The surface this binder covers on RsfS, the bacterial ribosomal silencing factor, has three parts: a sheet bearing aliphatic and aromatic side chains, loops with several acidic residues, and a helical stretch toward the C-terminus. The binder is a 63-residue minibinder with four strands and a helix. Every structure and outcome here is a computed prediction, and none comes from an experiment.

Target sequence: MARKQKASSQPTAEALLALVEQSLDDNKADDIKVIPLEGKSDIADFMVVASGTSGRRLDSITEHLLGRLKTAGVKGMHAEGRQSGEWVLVDAGDVIVHLFRPEFREHYAIEKLWEAEFSNRVSQEAWPA

Starting binder: MSRRERKLVPAKAKSEKEFEKIVEEYIKESKKKPYLLSILMDGILFEFYLRGGEIVDSFPAPL

Structure prediction before any mutation:
């Protein structure tokens, strides 16, 4: 049998999601929402949205998340917006994480304004030539 | 693997015209490298995967 090199393989999307959820919960992120993207988009397998009470909390949550994922062997992670104090985006490939201050997340809550009308404008199928 | 090579861009748009300009700009830039473009407008988060000068995939996400 050939030697096997299994020590640092990438997690599955489900294992990655579990690590993300555990890290966010352990670091006291609030209102964690998981959006499965199967059947909706190929951008990722899951989107996760959560809140932190301040810009420094957002950065601390981000730092611990990136560290946990690095320890688990995730490669090619990117984070943007750590200095904004409002919105941090972590791209872990199969899982995308958005971290917001609560006041900015509530501002961006879209149940009252989510209409097929706008999503159709972004969709190629909704705008006949 | 292809998801690991994309450049991550959060952006805010104040109007549909600005939204369209941002998308057009990054479609052009995506001829050089892939992008994951996340645009906030009017309380809606829009995700675009842009590669090779095309929108490969997109979806709106409620927050």
């Amino acid at each position: 049998m050939a030697r096997k090199q299994k020590a640092s393989s990438q997690p599955t999307a489900e294992a990655l999601l579990a690590l993300v959820e555990q890290s966010l919960d352990d670091n006291k992120a609030d209102d964690i929402k998981v959006i499965p993207l199967e059947g909706k988009s190929d951008i990722a397998d899951f989107m996760v949205v959560a809140s932190g009470t301040s810009g420094r909390r957002l950065d601390s949550i981000t730092e611990h998340l990136l560290g946990r994922l690095k320890t688990a062997g995730v490669k090619g992670m990117h984070a943007e917006g750590r200095q904004s104090g409002e919105w941090v985006l972590v791209d872990a490939g199969d899982v995308i994480v958005h971290l917001f201050r609560p006041e900015f997340r509530e501002h961006y809550a879209i149940e009252k304004l989510w209409e097929a009308e706008f999503s159709n404008r972004v969709s190629q199928e909704a705008w006949p030539a | 693997m292809s998801r690991r090579e994309r450049k991550l861009v959060p952006a805010k748009a104040k109007s549909e015209k600005e939204f369209e300009k941002i998308v057009e700009e990054y479609i052009k830039e995506s001829k050089k490298k892939p992008y994951l473009l996340s645009i906030l407008m009017d309380g809606i988060l829009f995700e675009f995967y842009l590669r090779g000068g095309e929108i490969v995939d997109s979806f709106p996400a409620p927050l």

Each mutant is compared with the parent sequence, the best design up to that point. Residues belong to the binder unless marked as the target's.

## Mutant 1: L36E

Leu36, on strand 2, rests against target Ile43 and Ile96. Should we expect L36E to leave binding intact, or change it?

Result: Change it, for the worse, in the prediction. No reliable pose emerges. A carboxylate is probably costly to strip of water beside two isoleucines.

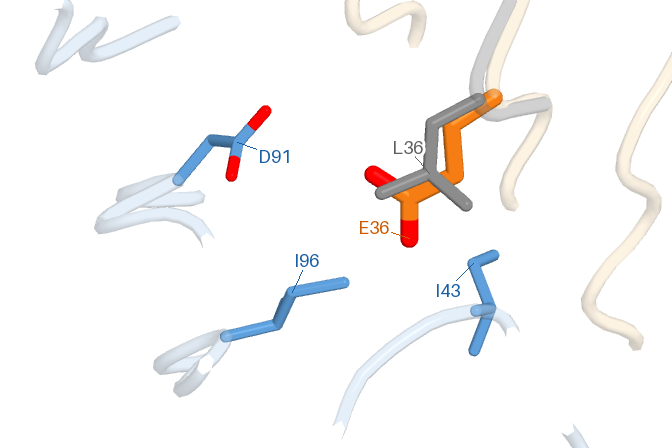
L36E near target Ile43, Asp91 and Ile96, with the old side chain gray, the new one orange and target residues blue. In every panel, a dashed line is a polar contact in that particular model; a bond that most other predictions lack is treated as absent in the text.

## Mutant 2: L8Y and G43H

Leu8, on strand 1, contacts target His78, Glu80, Leu89 and Asp91, while loop residue Gly43 grazes target residues 107 to 110. Do L8Y and G43H make this a weaker binder?

Result: Yes, predicted binding is weaker, and the binder cannot be placed with confidence. Both substitutions add bulk, so either might crowd the interface.

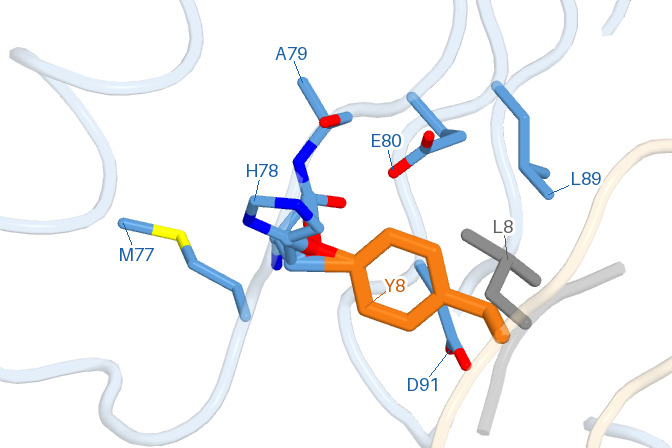
L8Y near target His78, Glu80, Leu89 and Asp91.

## Mutant 3: D57P

Asp57, on strand 4, hydrogen bonds to target Ser41 and the backbone of target Asp42, despite the latter's like charge. Imagine a binder that differs only by D57P. How would its affinity compare?

Result: Lower predicted affinity, with an uncertain pose. Proline removes the repulsion, but likely costs those hydrogen bonds and distorts the strand.

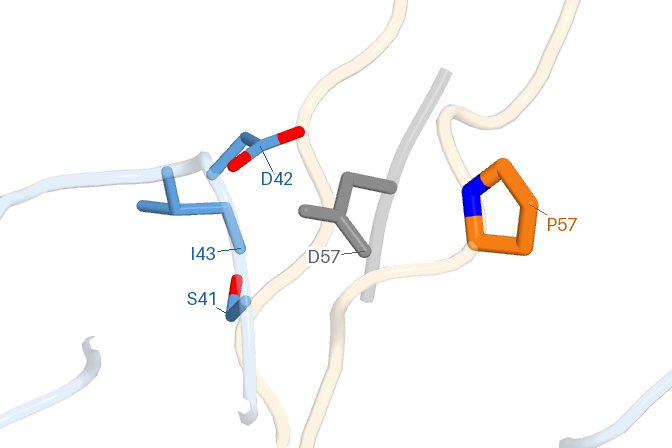
D57P laid onto the parent's pose, beside target Ser41, Asp42 and Ile43.

## Mutant 4: L8F and L40K

Leu8 lies on the target's sheet, and Leu40, on strand 2, meets target Trp87 and Tyr108. Should L8F with L40K preserve binding, or alter it?

Result: Predicted binding changes for the worse, and no dependable complex is modelled. A ring may fit poorly at position 8, or a charge at position 40; the pair cannot tell us which.

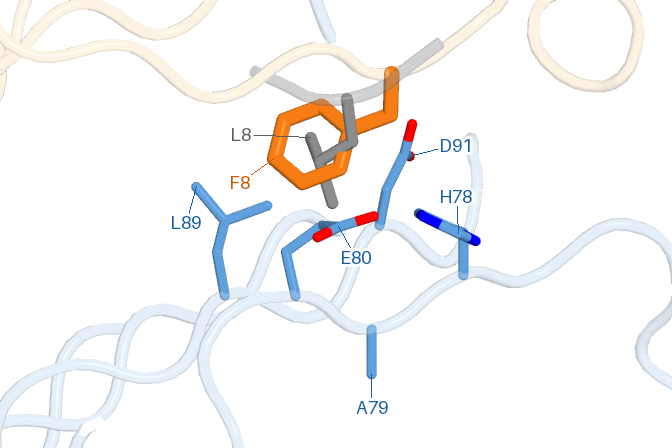
L8F near target His78, Ala79, Glu80 and Leu89.

## Mutant 5: S58I

Ser58, on strand 4, only brushes target Ser41. Does S58I weaken the binder?

Result: No, it is predicted to bind far more strongly, and S58I enters the parent sequence. Ile58 merely skims target Val122 and Trp127. Elsewhere, Glu16, Glu20 and Ile44 gain contacts with target Phe118, Trp127 and Glu115 respectively, while Pro60 leaves target Trp114. The isoleucine's own contacts hardly explain the gain. Perhaps its β-branched side chain steadies the strand and helps the target's C-terminal region settle against the binder.

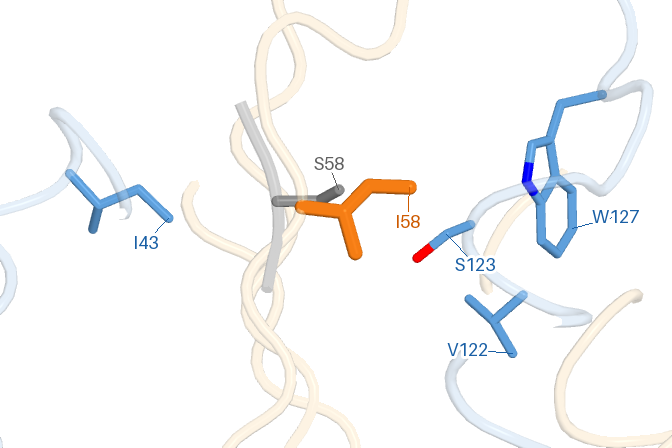
S58I with target Ile43, Val122, Ser123 and Trp127.

## Mutant 6: E16Y

Glu16, on the helix, touches target Phe118 and forms a salt bridge with target Arg121. Suppose E16Y is the only difference. How would affinity compare?

Result: Computed affinity is lower. Tyr16 lies against target Trp114, Phe118 and Arg121, but the salt bridge is gone. The added aromatic contact apparently does not repay that loss.

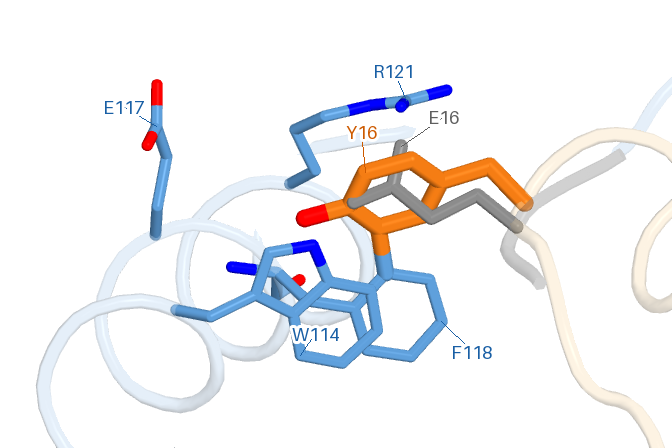
E16Y among target Trp114, Phe118 and Arg121.

## Mutant 7: L63Y

The C-terminal Leu63 nestles against target Val49, Phe100 and Arg105. Should we expect binding to stay intact with L63Y, or to change?

Result: It is predicted to change greatly for the worse. Tyr63 finds no lasting contact, the pose shifts, and Glu16 loses target Phe118 and Arg121. The site seems to accommodate leucine but not a longer, rigid ring.

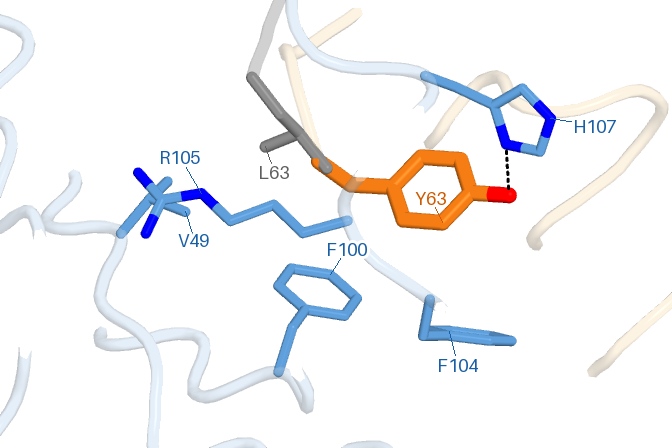
L63Y with target Val49, Phe100 and Arg105.

## Mutant 8: F59A

Phe59, on strand 4, spans target Ile35, Leu37, Lys40, Ser41 and Met47. Does F59A make a weaker binder?

Result: Yes, far weaker in the model. Ala59 scarcely reaches target Ser41 and Ile43, and the binder's helix loses contacts with target Phe118, Arg121 and Val122. A methyl group presumably cannot cover this largely hydrophobic patch.

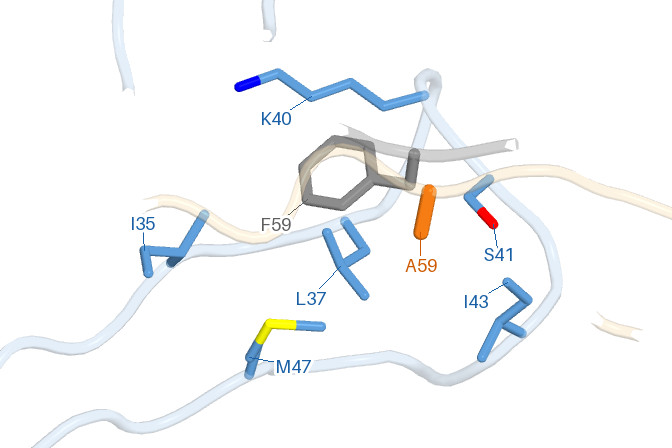
F59A beside target Ile35, Leu37, Ser41 and Met47.

## Mutant 9: F19W and I39Y

Phe19, on the helix, contacts target Phe118, Val122 and Trp127, and Ile39, on strand 2, grazes target Trp87. Picture a version with F19W and I39Y. Where would its affinity stand?

Result: Far below the parent's, by prediction. Trp19 meets target Leu113 and Phe118, and Tyr39 reaches target Tyr108 and Ile110, but the pose moves and Glu16 loses its salt bridge. Either larger side chain may force a poorer overall fit.

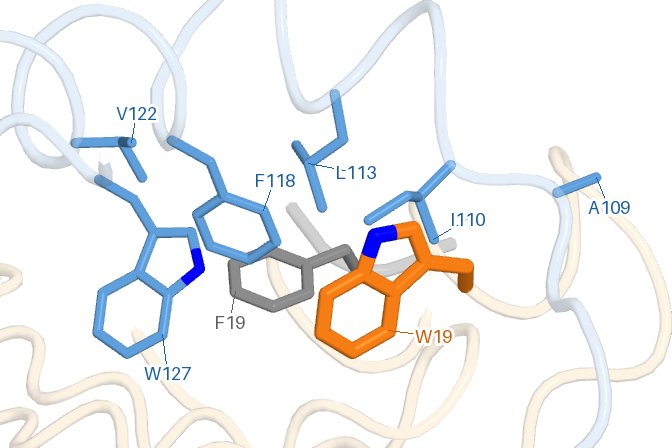
F19W with target Leu113, Phe118, Val122 and Trp127.

## Mutant 10: P62E

Pro62, on strand 4, hydrogen bonds through its backbone to target Lys33. Should P62E leave binding as it is, or change it?

Result: Change it, for the better, in the prediction, so P62E is carried forward. Glu62 keeps the backbone bond, and Arg3 gains contact with target Ile43. The new carboxylate sits near target Glu115, a like charge, so the contacts offer no clear explanation. Removing proline may ease the strand's geometry.

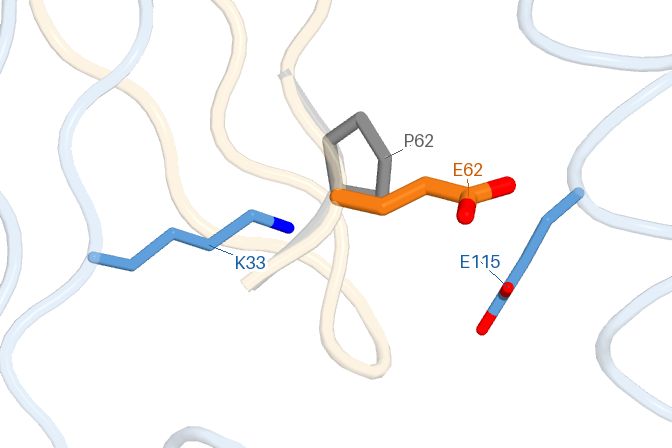
P62E with target Lys33 and Glu115.

## Mutant 11: E16M and I58D

Glu16 still pairs with target Arg121, and Ile58 lightly touches target Val122 and Trp127. Do E16M and I58D weaken binding?

Result: Yes, modelled binding is weaker. Met16 contacts target Trp114 and Phe118 without a salt bridge, Asp58 skims target Ile43 and Val122, and Phe19 loses target Val122. The lost charge pair could be responsible, as could aspartate's poor fit to a strand.

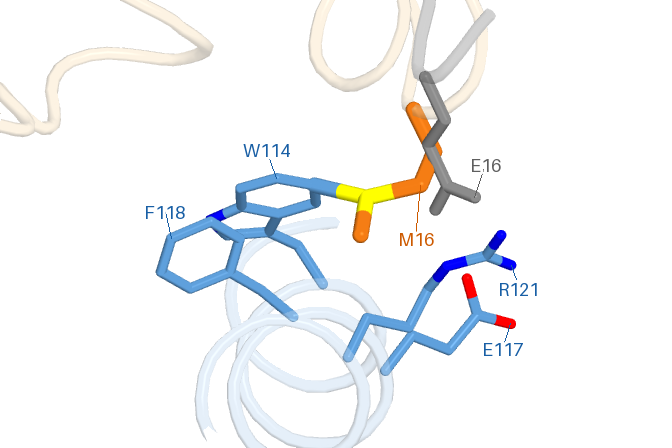
E16M near target Trp114, Phe118 and Arg121.

## Mutant 12: L40R and F46Y

Leu40 now sits against target Trp87 and Phe104, and Phe46, on strand 3, against target Phe118, Ser119 and Val122. Imagine making both L40R and F46Y. How would affinity compare?

Result: Predicted affinity is much lower, with no trustworthy pose. Both substitutions bring polar groups into mostly nonpolar contacts, a plausible cost that we cannot divide between them.

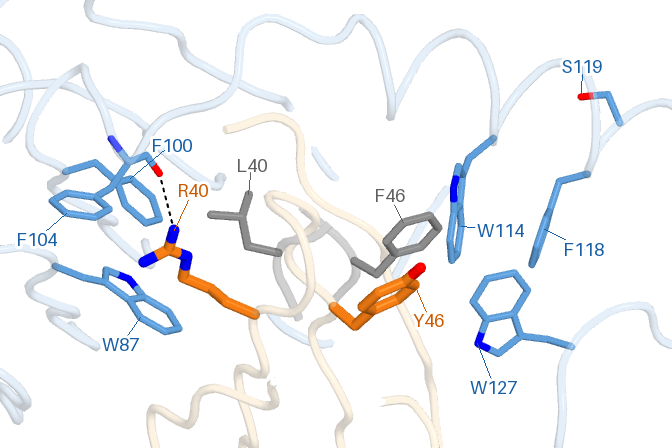
L40R and F46Y with target Trp87, Phe104, Phe118 and Ser119.

## Mutant 13: R6Y and M41L

Arg6, in the N-terminal loop, forms a salt bridge with target Asp91 and hydrogen bonds to the target backbone at Ile43 and Gly93. Met41, on strand 2, contacts target Trp114 and Phe118. Should R6Y with M41L leave binding intact, or change it?

Result: Computed binding becomes far worse, and the placement is unreliable. Tyrosine cannot reproduce arginine's polar network, though the branched Leu41 might also fit badly.

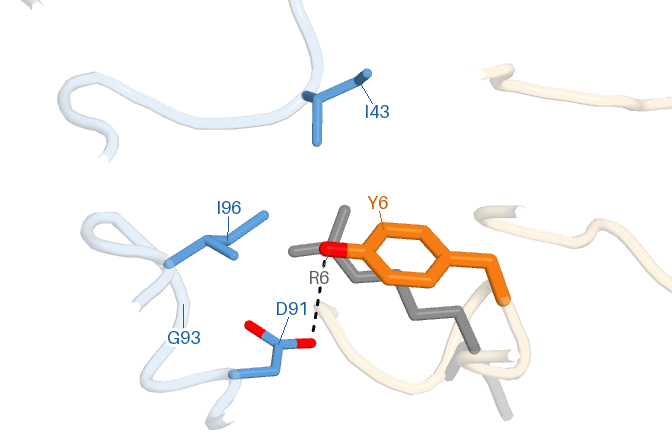
R6Y near target Ile43, Asp91 and Gly93.

## Mutant 14: E16Y with Glu62 present

In the parent sequence that includes Glu62, Glu16 retains its contacts with target Phe118 and Arg121. Does E16Y make this version a weaker binder?

Result: Yes, it is predicted to be weaker. Tyr16 contacts target Trp114, Glu115 and Phe118 and even hydrogen bonds to the backbone of that glutamate, while Phe19 loses target Val122. Every replacement tried at position 16 gives up the salt bridge, which suggests that the charge pair is worth more than extra packing.

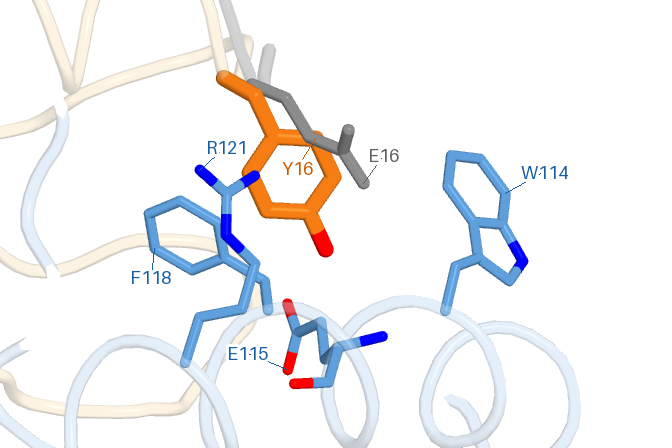
E16Y with target Trp114, Glu115, Phe118 and Arg121.

## Mutant 15: D42E and I58V

The binder's Asp42, in a loop, leans on target Trp114, while Ile58 just reaches target Val122 and Trp127. Consider a version with D42E and I58V. How would its affinity compare?

Result: Higher predicted affinity, and both substitutions join the parent sequence. Glu42 keeps target Trp114 but approaches the like charge of target Glu111. Val58, still β-branched, only grazes target Val122, Ser123 and Glu125. These contacts do not explain the gain or assign it to either substitution.

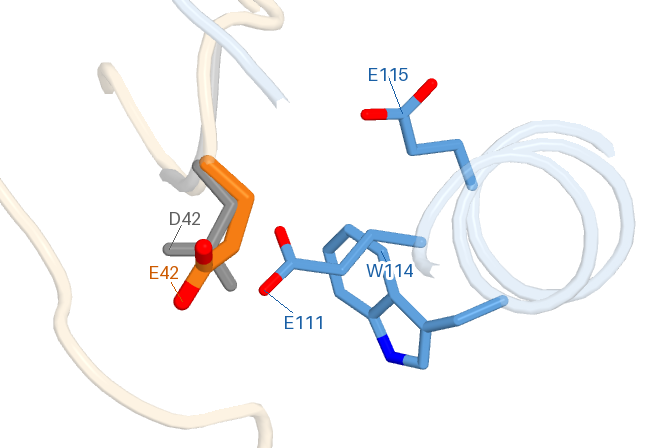
D42E beside target Glu111, Trp114 and Glu115.

## Mutant 16: P10F and P60R

Pro10, on strand 1, rests on target Glu80 and Trp87, and Pro60, on strand 4, on target Ser119. Should we expect P10F with P60R to preserve binding, or change it?

Result: Change it, much for the worse, in the model. Phe10 adds target Gly81, and Arg60 gains a salt bridge to target Glu115 and a hydrogen bond to target Ser119, which Phe46 no longer touches. These mostly attractive contacts leave the large drop unexplained.

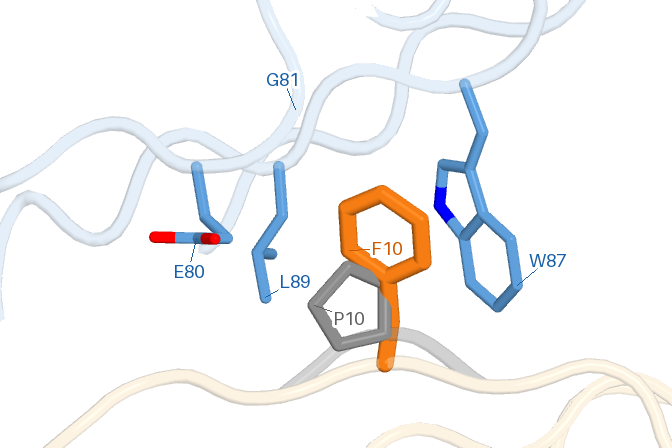
P10F near target Glu80, Gly81 and Trp87.

## Mutant 17: P10L and E42G

Pro10 still meets target Glu80 and Trp87, and Glu42 touches target Trp114 close to target Glu111. Do P10L and E42G make a weaker binder?

Result: No, a stronger one by prediction, and both are kept. Leu10 extends its packing to target Leu89, Gly42 only brushes target Trp114 and Glu115, and Glu47 gains target Ile43 and Ile96. Better coverage of the sheet, relief of charge repulsion or an easier turn at glycine could each contribute.

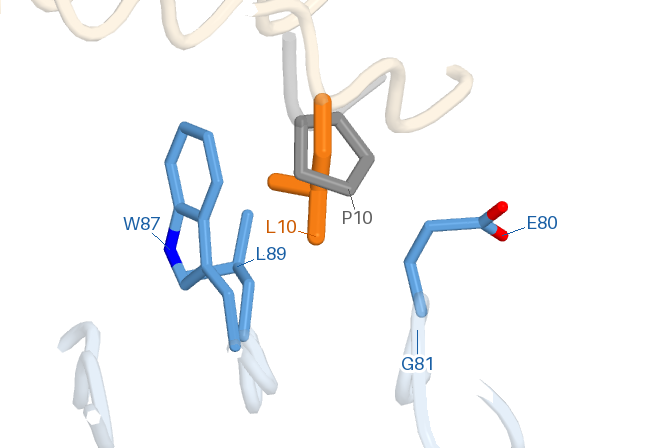
P10L with target Glu80, Trp87 and Leu89.

## Mutant 18: E47F

Glu47, on strand 3, lies among target Ile43, Met47 and Ile96 and hydrogen bonds to target His98. Imagine E47F as the only change. How would affinity compare?

Result: Computed affinity is far lower, and no convincing pose is found. Although the neighbors are largely hydrophobic, phenylalanine cannot make the hydrogen bond and may be too bulky.

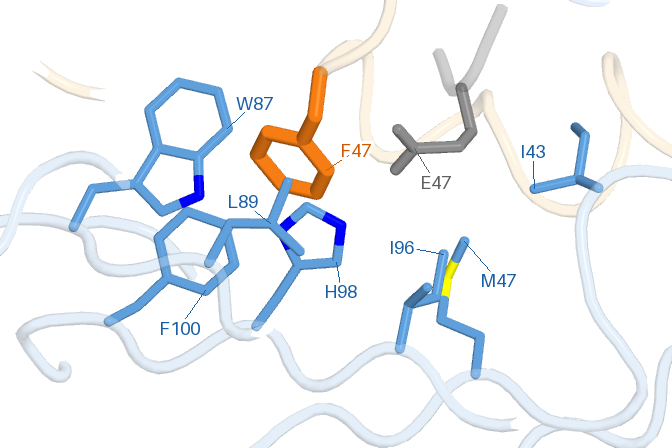
E47F laid onto the parent's pose, among target Ile43, Met47, Ile96 and His98.

## Mutant 19: R3N and V58F

Arg3, in the N-terminal loop, forms salt bridges with target Asp45 and Asp94 and hydrogen bonds to the backbone of target Asp42. Val58 skims target Ile43 and Val122. Should R3N with V58F leave binding intact, or change it?

Result: Predicted binding changes for the worse. Asn3 holds no stable contact, although Arg4 takes over target Asp42, Ala44 and Asp45. Phe58 settles on target Val122 as Phe19 and Phe46 lose it. Incomplete rescue of the charge pairs, or competition for that valine, may be the cause.

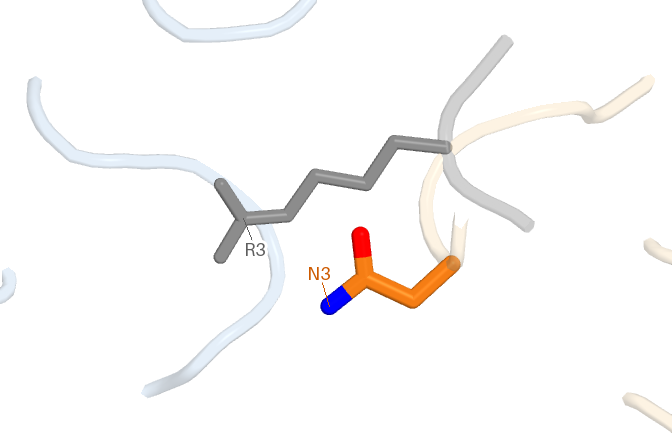
R3N with the parent laid onto the new pose and no target residue close enough to draw.

## What the target asks of a binder

The best design overall is mutant 17, which differs from the start by P10L, D42G, S58V and P62E. Its predicted binding is far better than the starting binder's, and its interface is modelled with confidence.

Final binder: MSRRERKLVLAKAKSEKEFEKIVEEYIKESKKKPYLLSILMGGILFEFYLRGGEIVDVFPAEL

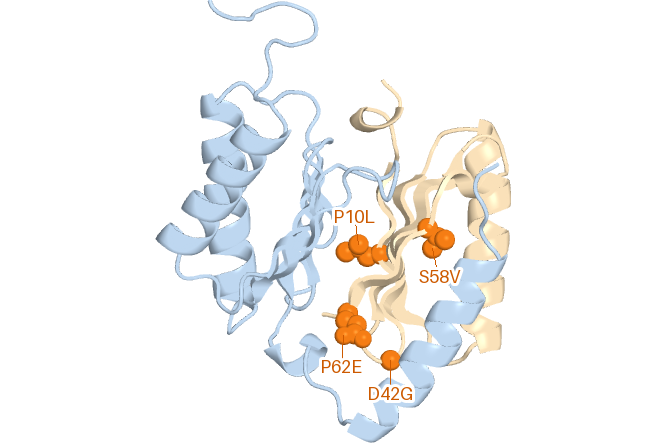
The final complex, with the target pale blue, the binder pale orange and side chains that differ from the start as orange spheres.

Across the target's sheet, the predictions favor hydrophobic side chains of fitting size. Single substitutions support Leu36 at target Ile96, Phe59 at target Ile35 and Leu37, and Leu63 at target Val49 and Phe100. Leucines at positions 8, 10 and 40 also appear suitable, as do Phe19, Met41 and Phe46 around target Phe118, though that evidence comes from paired substitutions.

The predictions also favor specific polar partners: Glu16 for target Arg121, Glu47 for target His98, and Asp57 for target Ser41 and the adjoining backbone. Less directly, they support Arg3 and Arg6 facing the target's aspartates. Where side chain contact is light, they favor a β-branched residue at position 58, glutamate over proline at 62 and, alongside Leu10, glycine at 42.

They disfavor putting charges into the leucine sites, shrinking Phe59, placing proline at 57, and trading a salt bridge or hydrogen bond for an aromatic ring. Every mutant that introduces or enlarges an aromatic side chain is predicted to bind less well, even when it gains contacts.